Designing an antibody against a bacterial ABM domain

This site on a bacterial ABM domain-containing protein mixes hydrophobic side chains with lysines and glutamates across helices, loops and a strand. A binder has to cover the greasy parts without leaving the charges buried and unpaired. Here the binder is an antibody Fv. All structures and binding effects are computed estimates, and none has been tested experimentally.

Target: MSQPIYVTAKFRIKTEKLSEANALMQNLITKTLQNEENCISYTYLKNNNVENEFTSFEIWKDADAEANHWTTSHIAEALKQLPEMLETEPEINKWNRI

Starting design: VH: QVQLVESGGGVVQPGRSLRLSCASSGFTISNADMHWVRQPPGKGLEWVAFIEFDGSRKYYSDSVKGRFTISRDNSKNTVYLQMNSLRAEDTALYYCARNPHYSNFGSRRDYWGQGTLVTVSS VL: EIVLTQSPSSLSASVQDRVTITCRASQVILAFLAWFQQKPGKAPKLLIYAADVLHSGVPSRFRGSGSGTDFTLTISSLQPEDFATYYCQQYYSAPHTFGGGTKVDIK

Folding the sequences together gives this model.
């Protein structure tokens, strides 16, 4: 039995792009939850101590659900904009519950 | 300064094995998906294999599946391609690469090595 | 496996010409399509990703368009440094196949 996959993607946004990035992240939350039935949870969190730093917090039914996320139209659209907004290269980690 | 350097190519007979290495300097591969692309002399680009940043998934072209194995050692900042049961049609310049359009959340870094030549002939 | 068919396989053009190269996918790949330029003896260089997003540092005379199965690379005013071979690549699903290439030669 496959277990849920937890994913975090930590990154910093260029300060002049914060409003645009926030709108992009809100749209990704909405589209992912509406259109991907095997997404258990999908959100972005802001670091309270570092103004331009964020992490995704994602829970996927299995590894296939996580892989399919990257072939969706909402991700395709987001990747047209997001690279120019980033200050740092994203740090992506995948986790299993203990 | 960012650099990818392939090594391990050479001339071998059919049925033999080679192991290619791709060493990275100037950036950490631990957050990057990496792939191998080959180009036979005078011909086009052929995708060979892909490995996710954490090694959790590996993908191969049909022409190499079952014979080639991609792997990574993030502590050595290196990706490998183990090539078994080599055939004449595997003769090519082998590039390792990292491209911004992969799952690395849209990184803008487009890095290729200079390639390492593998020649398979009797 | 997703097959990418590039056309033409080669073309001849003059400096300042408008050049159009097409790439057709055997199935829908949304916008997961990249274009590369390669000069003899050099590694490929990314021009465009996501079908129409210009990679940083690439001249604005390069333009990508299309989605789904039909994609186009356009060079609006060909320059001497643009004589090269161009490849499309899909990255919708593995294997991440390349097109056969289009060689752009001086007329």
């Amino acid at each position: 039995m496959s277990q849920p996959i937890y994913v975090t993607a930590k990154f910093r946004i260029k300060t002049e792009k914060l409003s645009e990035a926030n709108a992009l992240m809100q749209n990704l939350i909405t589209k992912t939850l509406q259109n991907e039935e095997n997404c258990i949870s999908y959100t972005y969190l802001k670091n309270n101590n570092v103004e331009n730093e964020f992490t995704s917090f994602e829970i996927w039914k299995d590894a296939d659900a996580e892989a399919n996320h990257w072939t969706t139209s909402h991700i395709a659209e987001a990747l047209k904009q997001l690279p120019e907004m980033l200050e740092t290269e994203p740090e992506i980690n995948k986790w299993n519950r203990i | 300064q960012v650099q990818l350097v392939e090594s391990g190519g050479g001339v071998v007979q059919p049925g033999r094995s080679l192991r290619l290495s791709c060493a990275s300097s100037g950036f950490t591969i631990s957050n990057a998906d990496m792939h191998w692309v080959r180009q036979p002399p005078g011909k086009g680009l052929e995708w060979v294999a892909f490995i996710e940043f954490d090694g959790s998934r590996k993908y191969y072209s049909d022409s190499v599946k079952g014979r080639f194995t991609i792997s990574r050692d993030n502590s050595k900042n290196t990706v490998y391609l183990q090539m078994n049961s080599l055939r004449a049609e595997d003769t090519a310049l082998y590039y390792c690469a990292r491209n911004p359009h992969y799952s690395n959340f849209g990184s803008r870094r487009d890095y290729w090595g200079q390639g390492t030549l593998v020649t398979v002939s009797s | 496996e997703i097959v990418l068919t590039q056309s033409p396989s080669s073309l001849s053009a003059s400096v300042q010409d408008r050049v159009t190269i097409t790439c057709r996918a055997s199935q829908v790949i949304l916008a997961f399509l990249a274009w590369f330029q390669q000069k003899p003896g050099k590694a490929p260089k990314l021009l465009i990703y996501a079908a129409d997003v210009l990679h940083s540092g690439v001249p604005s005379r390069f333009r990508g368009s299309g989605s789904g199965t039909d994609f186009t690379l356009t060079i609006s005013s060909l320059q001497p440094e643009d004589f090269a071979t161009y490849y499309c690549q899909q990255y919708y699903s593995a294997p991440h196949t390349f097109g056969g290439g289009t060689k752009v030669d001086i007329k």

Binder residues are marked HC (heavy chain) or LC (light chain), and unmarked residues are the target's. Numbering is sequential along each chain. Each design is built on, and compared with, the best so far, called the working design.

Problem 1. LC Phe32 rests against the target's Trp70, Thr71 and Ala76, while framework LC Tyr49 grazes Leu79 and Pro83. Does LC F32L/Y49F reduce affinity?

Solution. Yes, predicted affinity falls sharply, and the pair is discarded. No reliable binding pose emerges. Losing the ring at LC 32 is a plausible cause, but the two mutations cannot be separated.

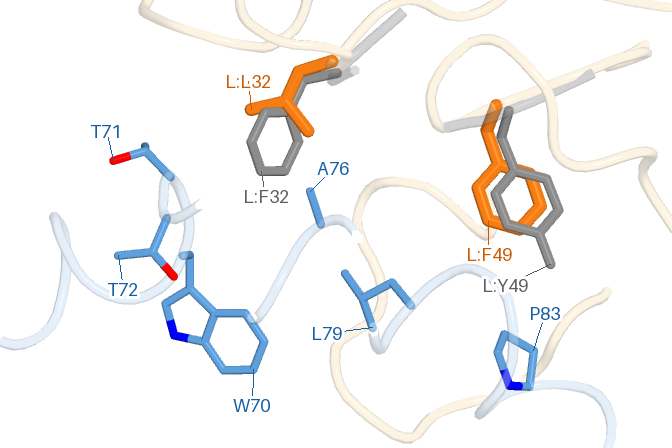
LC F32L/Y49F overlaid on the earlier pose near Trp70, Thr71, Ala76 and Pro83, with old side chains gray, new ones orange and target residues blue. In every panel, a dashed line is a polar contact in that particular model; only those that persist from model to model count as bonds in the text.

Problem 2. LC Leu30, in CDR-L1, sits against Ser73. Would LC L30Y outcompete the working design?

Solution. No, it is predicted to lose badly and is dropped. Its placement on the target is uncertain; perhaps tyrosine is too bulky beside this helix.

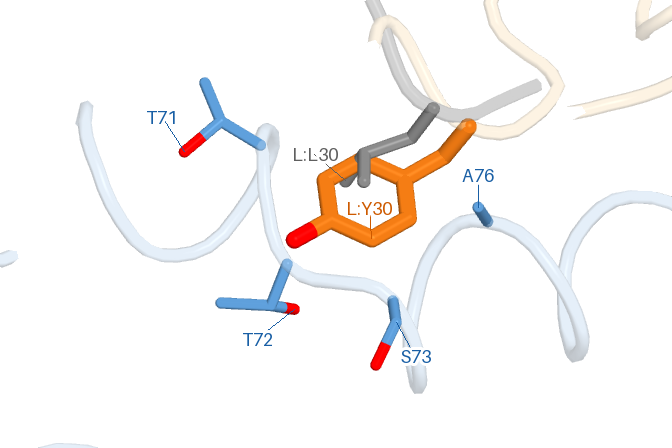
LC L30Y near the target's Thr71, Thr72, Ser73 and Ala76.

Problem 3. Neighboring LC Ala31 only brushes Lys80. Is LC A31S expected to increase affinity?

Solution. Yes, an increase is expected, and the mutation joins the working design. Serine lightly touches Ala76 and Lys80. A small polar group may suit the lysine's surroundings, though no new hydrogen bond appears.

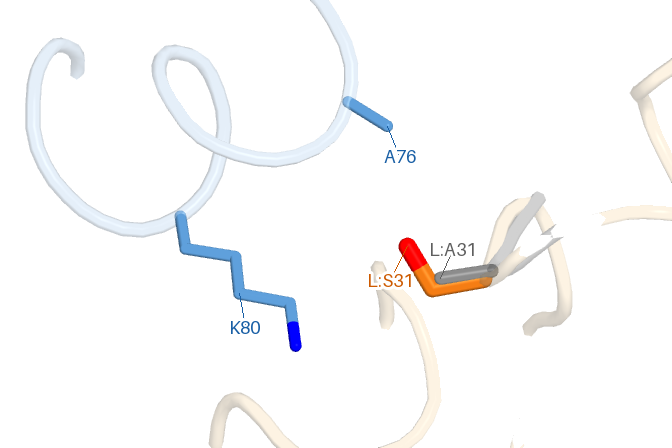
LC A31S beside the target's Ala76 and Lys80.

Problem 4. LC Tyr92, in CDR-L3, leans on Thr71. Does LC Y92I make a better or a worse binder?

Solution. A much worse one, by prediction, so tyrosine stays. Isoleucine still meets Thr71, while HC Arg108 loses its packing against Glu84. A shorter, branched, nonpolar side chain may fit poorly, but the contacts hardly explain so large a drop.

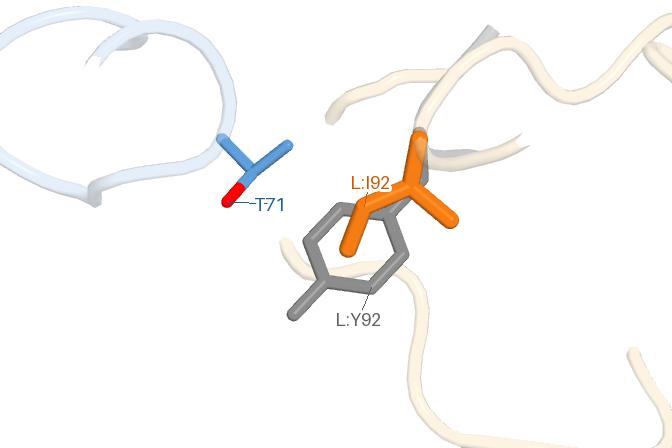
LC Y92I beside the target's Thr71.

Problem 5. Does LC Y92D, which replaces that same ring against Thr71 with an acid, reduce affinity?

Solution. Yes, modeled affinity drops steeply, and tyrosine again stays. The complex has no dependable pose. As with isoleucine, the side chain may lack reach, and its charge may be costly to bury.

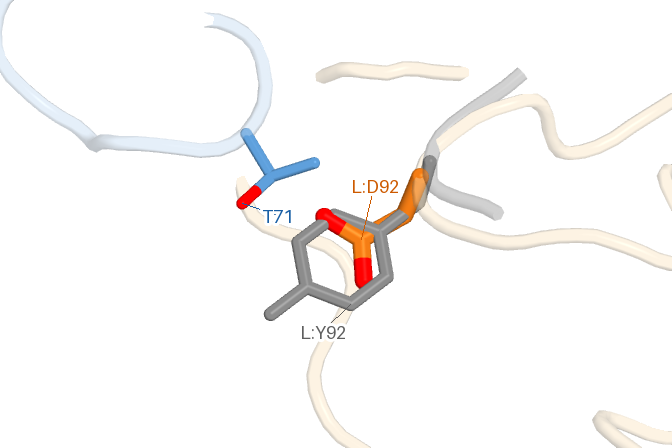
LC Y92D beside the target's Thr71.

Problem 6. HC Ser56, in CDR-H2, now makes only glancing contact with Lys94 on the target's strand. Would HC S56D outcompete the working design?

Solution. Plausibly not; they are predicted to be evenly matched, and serine is retained. Aspartate forms a salt bridge with Lys94, but nearby HC Glu52 already pairs with that lysine, so another acid may add little.

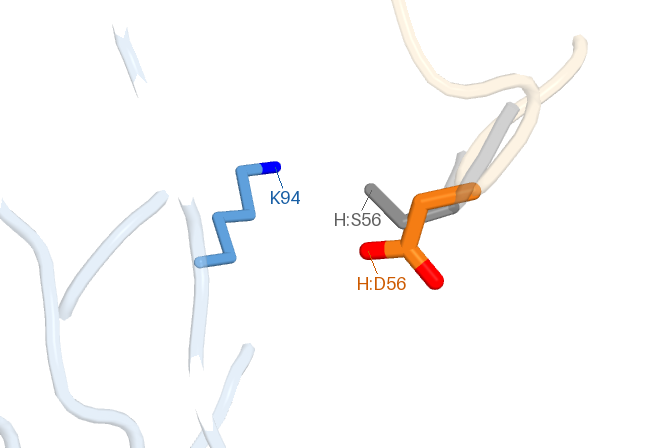
HC S56D beside the target's Lys94.

Problem 7. HC Phe53 lies against Ile92 and Lys94 on the same strand. Is HC F53W expected to increase affinity?

Solution. No, a decrease is expected, so phenylalanine remains. Tryptophan keeps both contacts and adds Asn93. The contacts do not explain the loss, although the larger ring may sit less comfortably.

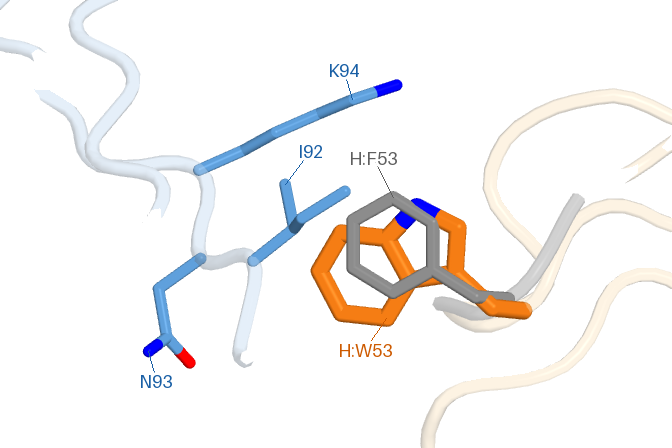
HC F53W along the target's Ile92, Asn93 and Lys94.

Problem 8. LC Tyr92 still rests on Thr71. Does LC Y92R make a better or a worse binder?

Solution. A far better one, by prediction, and the mutation is carried forward. Arginine keeps the packing and hydrogen-bonds to the Thr71 backbone. Its long, flexible side chain probably delivers a donor to the carbonyl, which isoleucine and aspartate cannot do and rigid tyrosine apparently does not. HC Arg108 again loses its packing on Glu84, so that loss alone is unlikely to explain the isoleucine result.

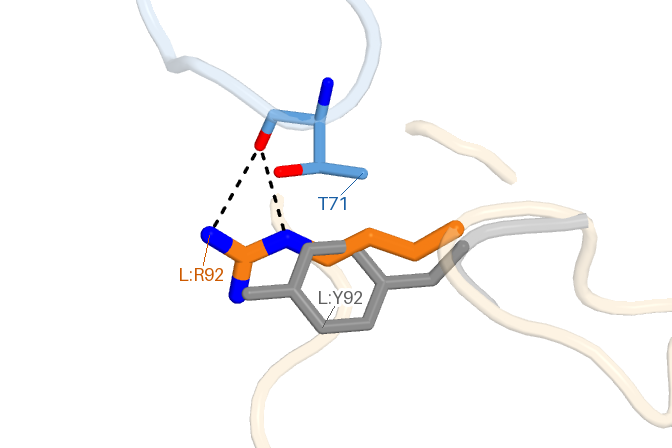
LC Y92R beside the target's Thr71.

Problem 9. LC Asp52, in CDR-L2, forms a salt bridge with Lys80. Does LC D52E reduce affinity?

Solution. No, predicted affinity holds steady, and aspartate is kept. Glutamate preserves the bridge and packs against Lys80, while LC Leu30 gains contact with Ala76 and LC Phe32 with Ile75. Either length of acid seems to fit.

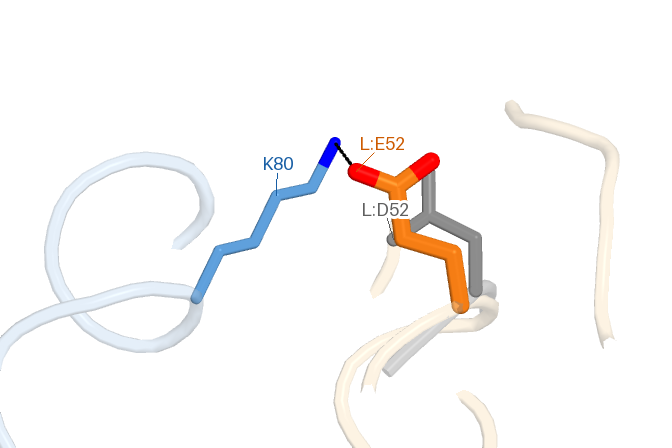
LC D52E beside the target's Lys80.

Problem 10. Would LC D52Q, which swaps that acidic partner of Lys80 for a neutral amide, outcompete the working design?

Solution. Plausibly not; the two are computed to be about level, so aspartate stays. Glutamine lies against Lys80 without a salt bridge, and LC Leu30 again reaches Ala76. The charge appears dispensable, perhaps because packing compensates.

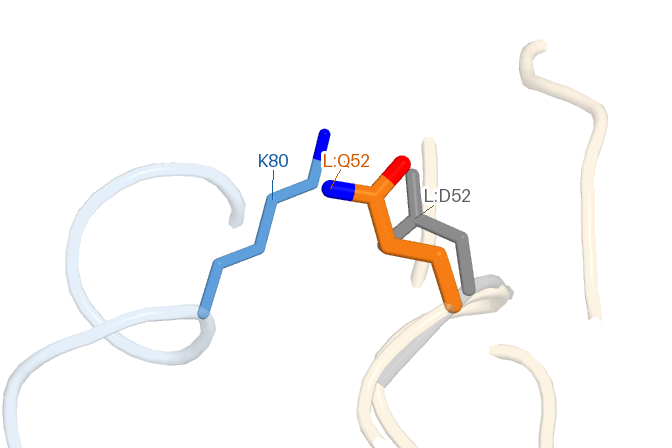
LC D52Q beside the target's Lys80.

Problem 11. HC Tyr102, in CDR-H3, has no consistent target contact, and LC Ser31 skims Ala76 and Lys80. Is HC Y102N/LC S31V expected to increase affinity?

Solution. No, a large decrease is expected, and neither is kept. Asparagine also lacks a steady contact, and valine skims the same residues as serine. The contacts reveal neither the cause nor which mutation is responsible.

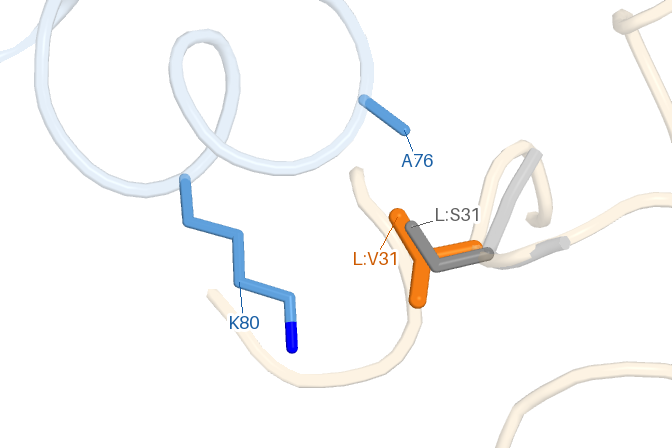
LC S31V near the target's Ala76 and Lys80.

Problem 12. HC Asn99 and HC Asp110, both in CDR-H3, make no lasting contact with the target. Does HC N99T/D110V make a better or a worse binder?

Solution. A better one is predicted, and both enter the working design. Neither new residue engages the target, but the loop's contacts shift. HC Pro100 now meets Glu89, HC His101 meets Ile92, and HC Tyr102 meets Trp70. Meanwhile HC Phe105 leaves Leu82 and Pro90, and HC Ser107 loses its hydrogen bond to Glu89. The pair probably reshapes the loop, though neither mutation can be credited alone.

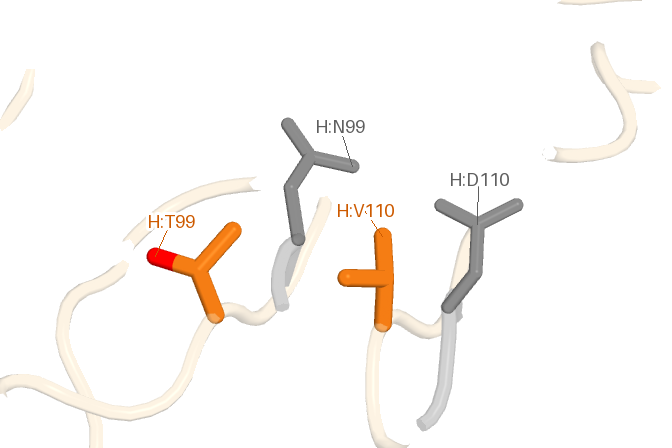
HC N99T/D110V, with no target residue close enough to be drawn.

Problem 13. LC Phe32 now covers Thr71, Ile75 and Ala76, and LC Val53 presses on Lys80. Does LC F32V/V53Y reduce affinity?

Solution. Yes, computed affinity falls greatly, and the pair is rejected. LC Val32 only grazes Ala76, while LC Tyr53 packs against and hydrogen-bonds to Glu84. Lys80 loses its bonds to LC Asp52 and the LC Ala50 backbone, and LC Leu30 leaves Ala76. Both designs that remove the LC 32 ring fare badly, suggesting that it seats the light chain, but neither isolates it.

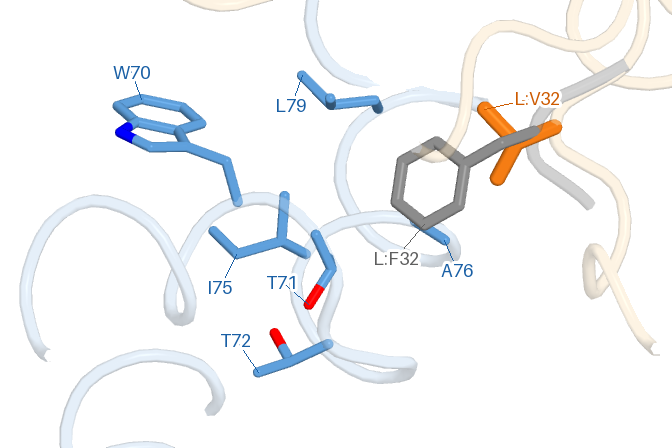
LC F32V near the target's Trp70, Thr71, Ile75 and Ala76.

Problem 14. In the working design, HC Tyr102 nestles among Trp70, Leu79, Leu82, Leu86 and Pro90. Would HC Y102S outcompete it?

Solution. No, it is predicted to lose, so tyrosine stays. Serine retains only Trp70, and the salt bridges from HC Asp54 to Lys94 and HC Arg108 to Glu84 disappear. The ring likely fills a hydrophobic patch that serine cannot span.

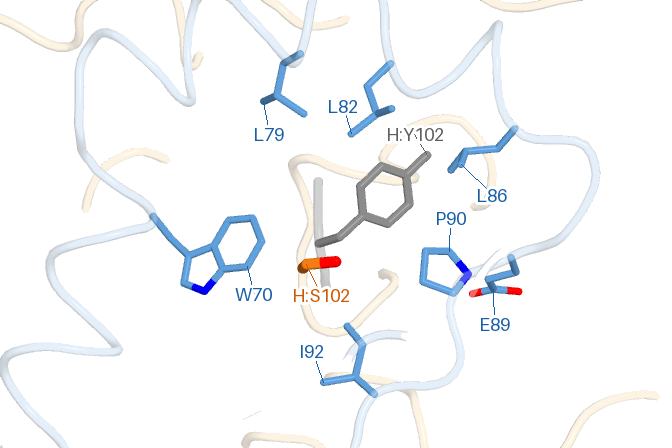
HC Y102S among the target's Trp70, Leu79, Leu82, Leu86 and Pro90.

Problem 15. HC Arg57 pairs with Glu66, hydrogen-bonds to the Ala63 backbone and rests on Ala67, though close to the like charge of Lys94. LC Arg92 holds Thr71. Is HC R57Y/LC R92A expected to increase affinity?

Solution. No, a steep decrease is expected, and both arginines remain. Tyrosine merely brushes Ala63 and Asp64, and alanine scarcely reaches Thr71. HC Ser56 loses a hydrogen bond to Lys94 and LC Phe32 leaves Ile75, although HC Tyr102 gains Glu89. Losing the arginines' polar bonds probably drives the decline, in unknown shares.

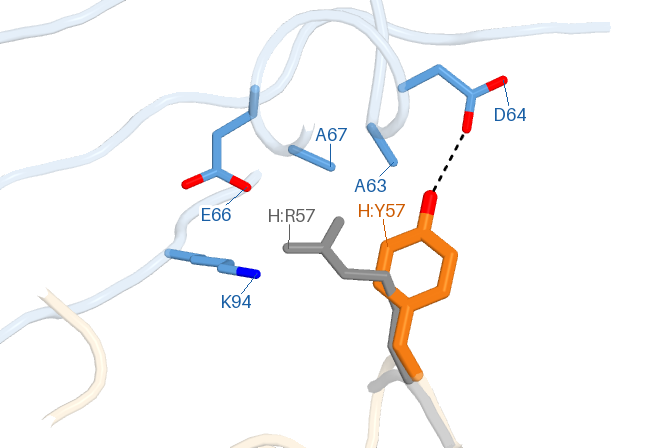
HC R57Y near the target's Ala63, Asp64, Glu66, Ala67 and Lys94.

Problem 16. HC Arg108 forms a salt bridge with Glu84 while lying near the positive Lys14, and LC Ser31 lightly touches Ala76 and Lys80. Does HC R108T/LC S31V make a better or a worse binder?

Solution. A worse one is predicted, and neither is adopted. Threonine only skims Glu84. Valine presses against Ala76 and Lys80, but the LC Ala50 backbone bond to Lys80 is lost, as is the packing of LC Phe32 on Ile75 and HC Pro100 on Glu89. The missing salt bridge, crowding by valine, or both could be responsible.

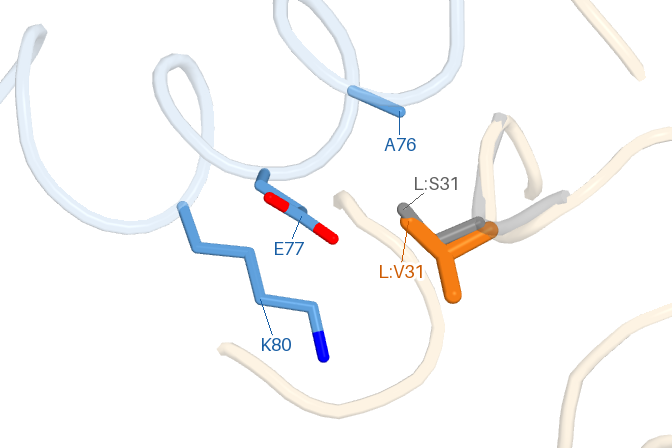
LC S31V near the target's Ala76, Glu77 and Lys80.

The best design overall combines HC N99T/D110V with LC A31S/Y92R. It is predicted to bind far better than the start, through a confidently modeled interface.

Final design: VH: QVQLVESGGGVVQPGRSLRLSCASSGFTISNADMHWVRQPPGKGLEWVAFIEFDGSRKYYSDSVKGRFTISRDNSKNTVYLQMNSLRAEDTALYYCARTPHYSNFGSRRVYWGQGTLVTVSS VL: EIVLTQSPSSLSASVQDRVTITCRASQVILSFLAWFQQKPGKAPKLLIYAADVLHSGVPSRFRGSGSGTDFTLTISSLQPEDFATYYCQQYRSAPHTFGGGTKVDIK

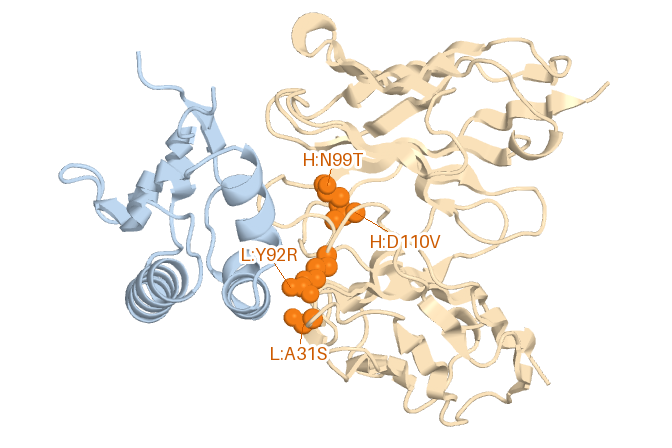
The final complex, with the target pale blue, the binder pale orange and side chains that differ from the start as orange spheres.

The predictions favor aromatic packing combined with polar side chains that can reach their partners. HC Tyr102 covers the hydrophobic patch around Trp70, supported, it seems, by threonine at HC 99 together with valine at HC 110. Phenylalanine suits LC 32 against the helical face and HC 53 against the strand. Arginine is favored at LC 92 for the Thr71 backbone, and serine at LC 31. The favored design also keeps arginines at HC 57 and HC 108 opposite Glu66 and Glu84, and acids facing Lys80 and Lys94.

The predictions offer no reward for another acid at HC 56, and they accept aspartate, glutamate or glutamine at LC 52. They argue against tyrosine at LC 30, tryptophan at HC 53, isoleucine or aspartate at LC 92, and a small residue at HC 102. On the evidence of paired mutations only, they also discourage valine at LC 31 and removing the ring at LC 32.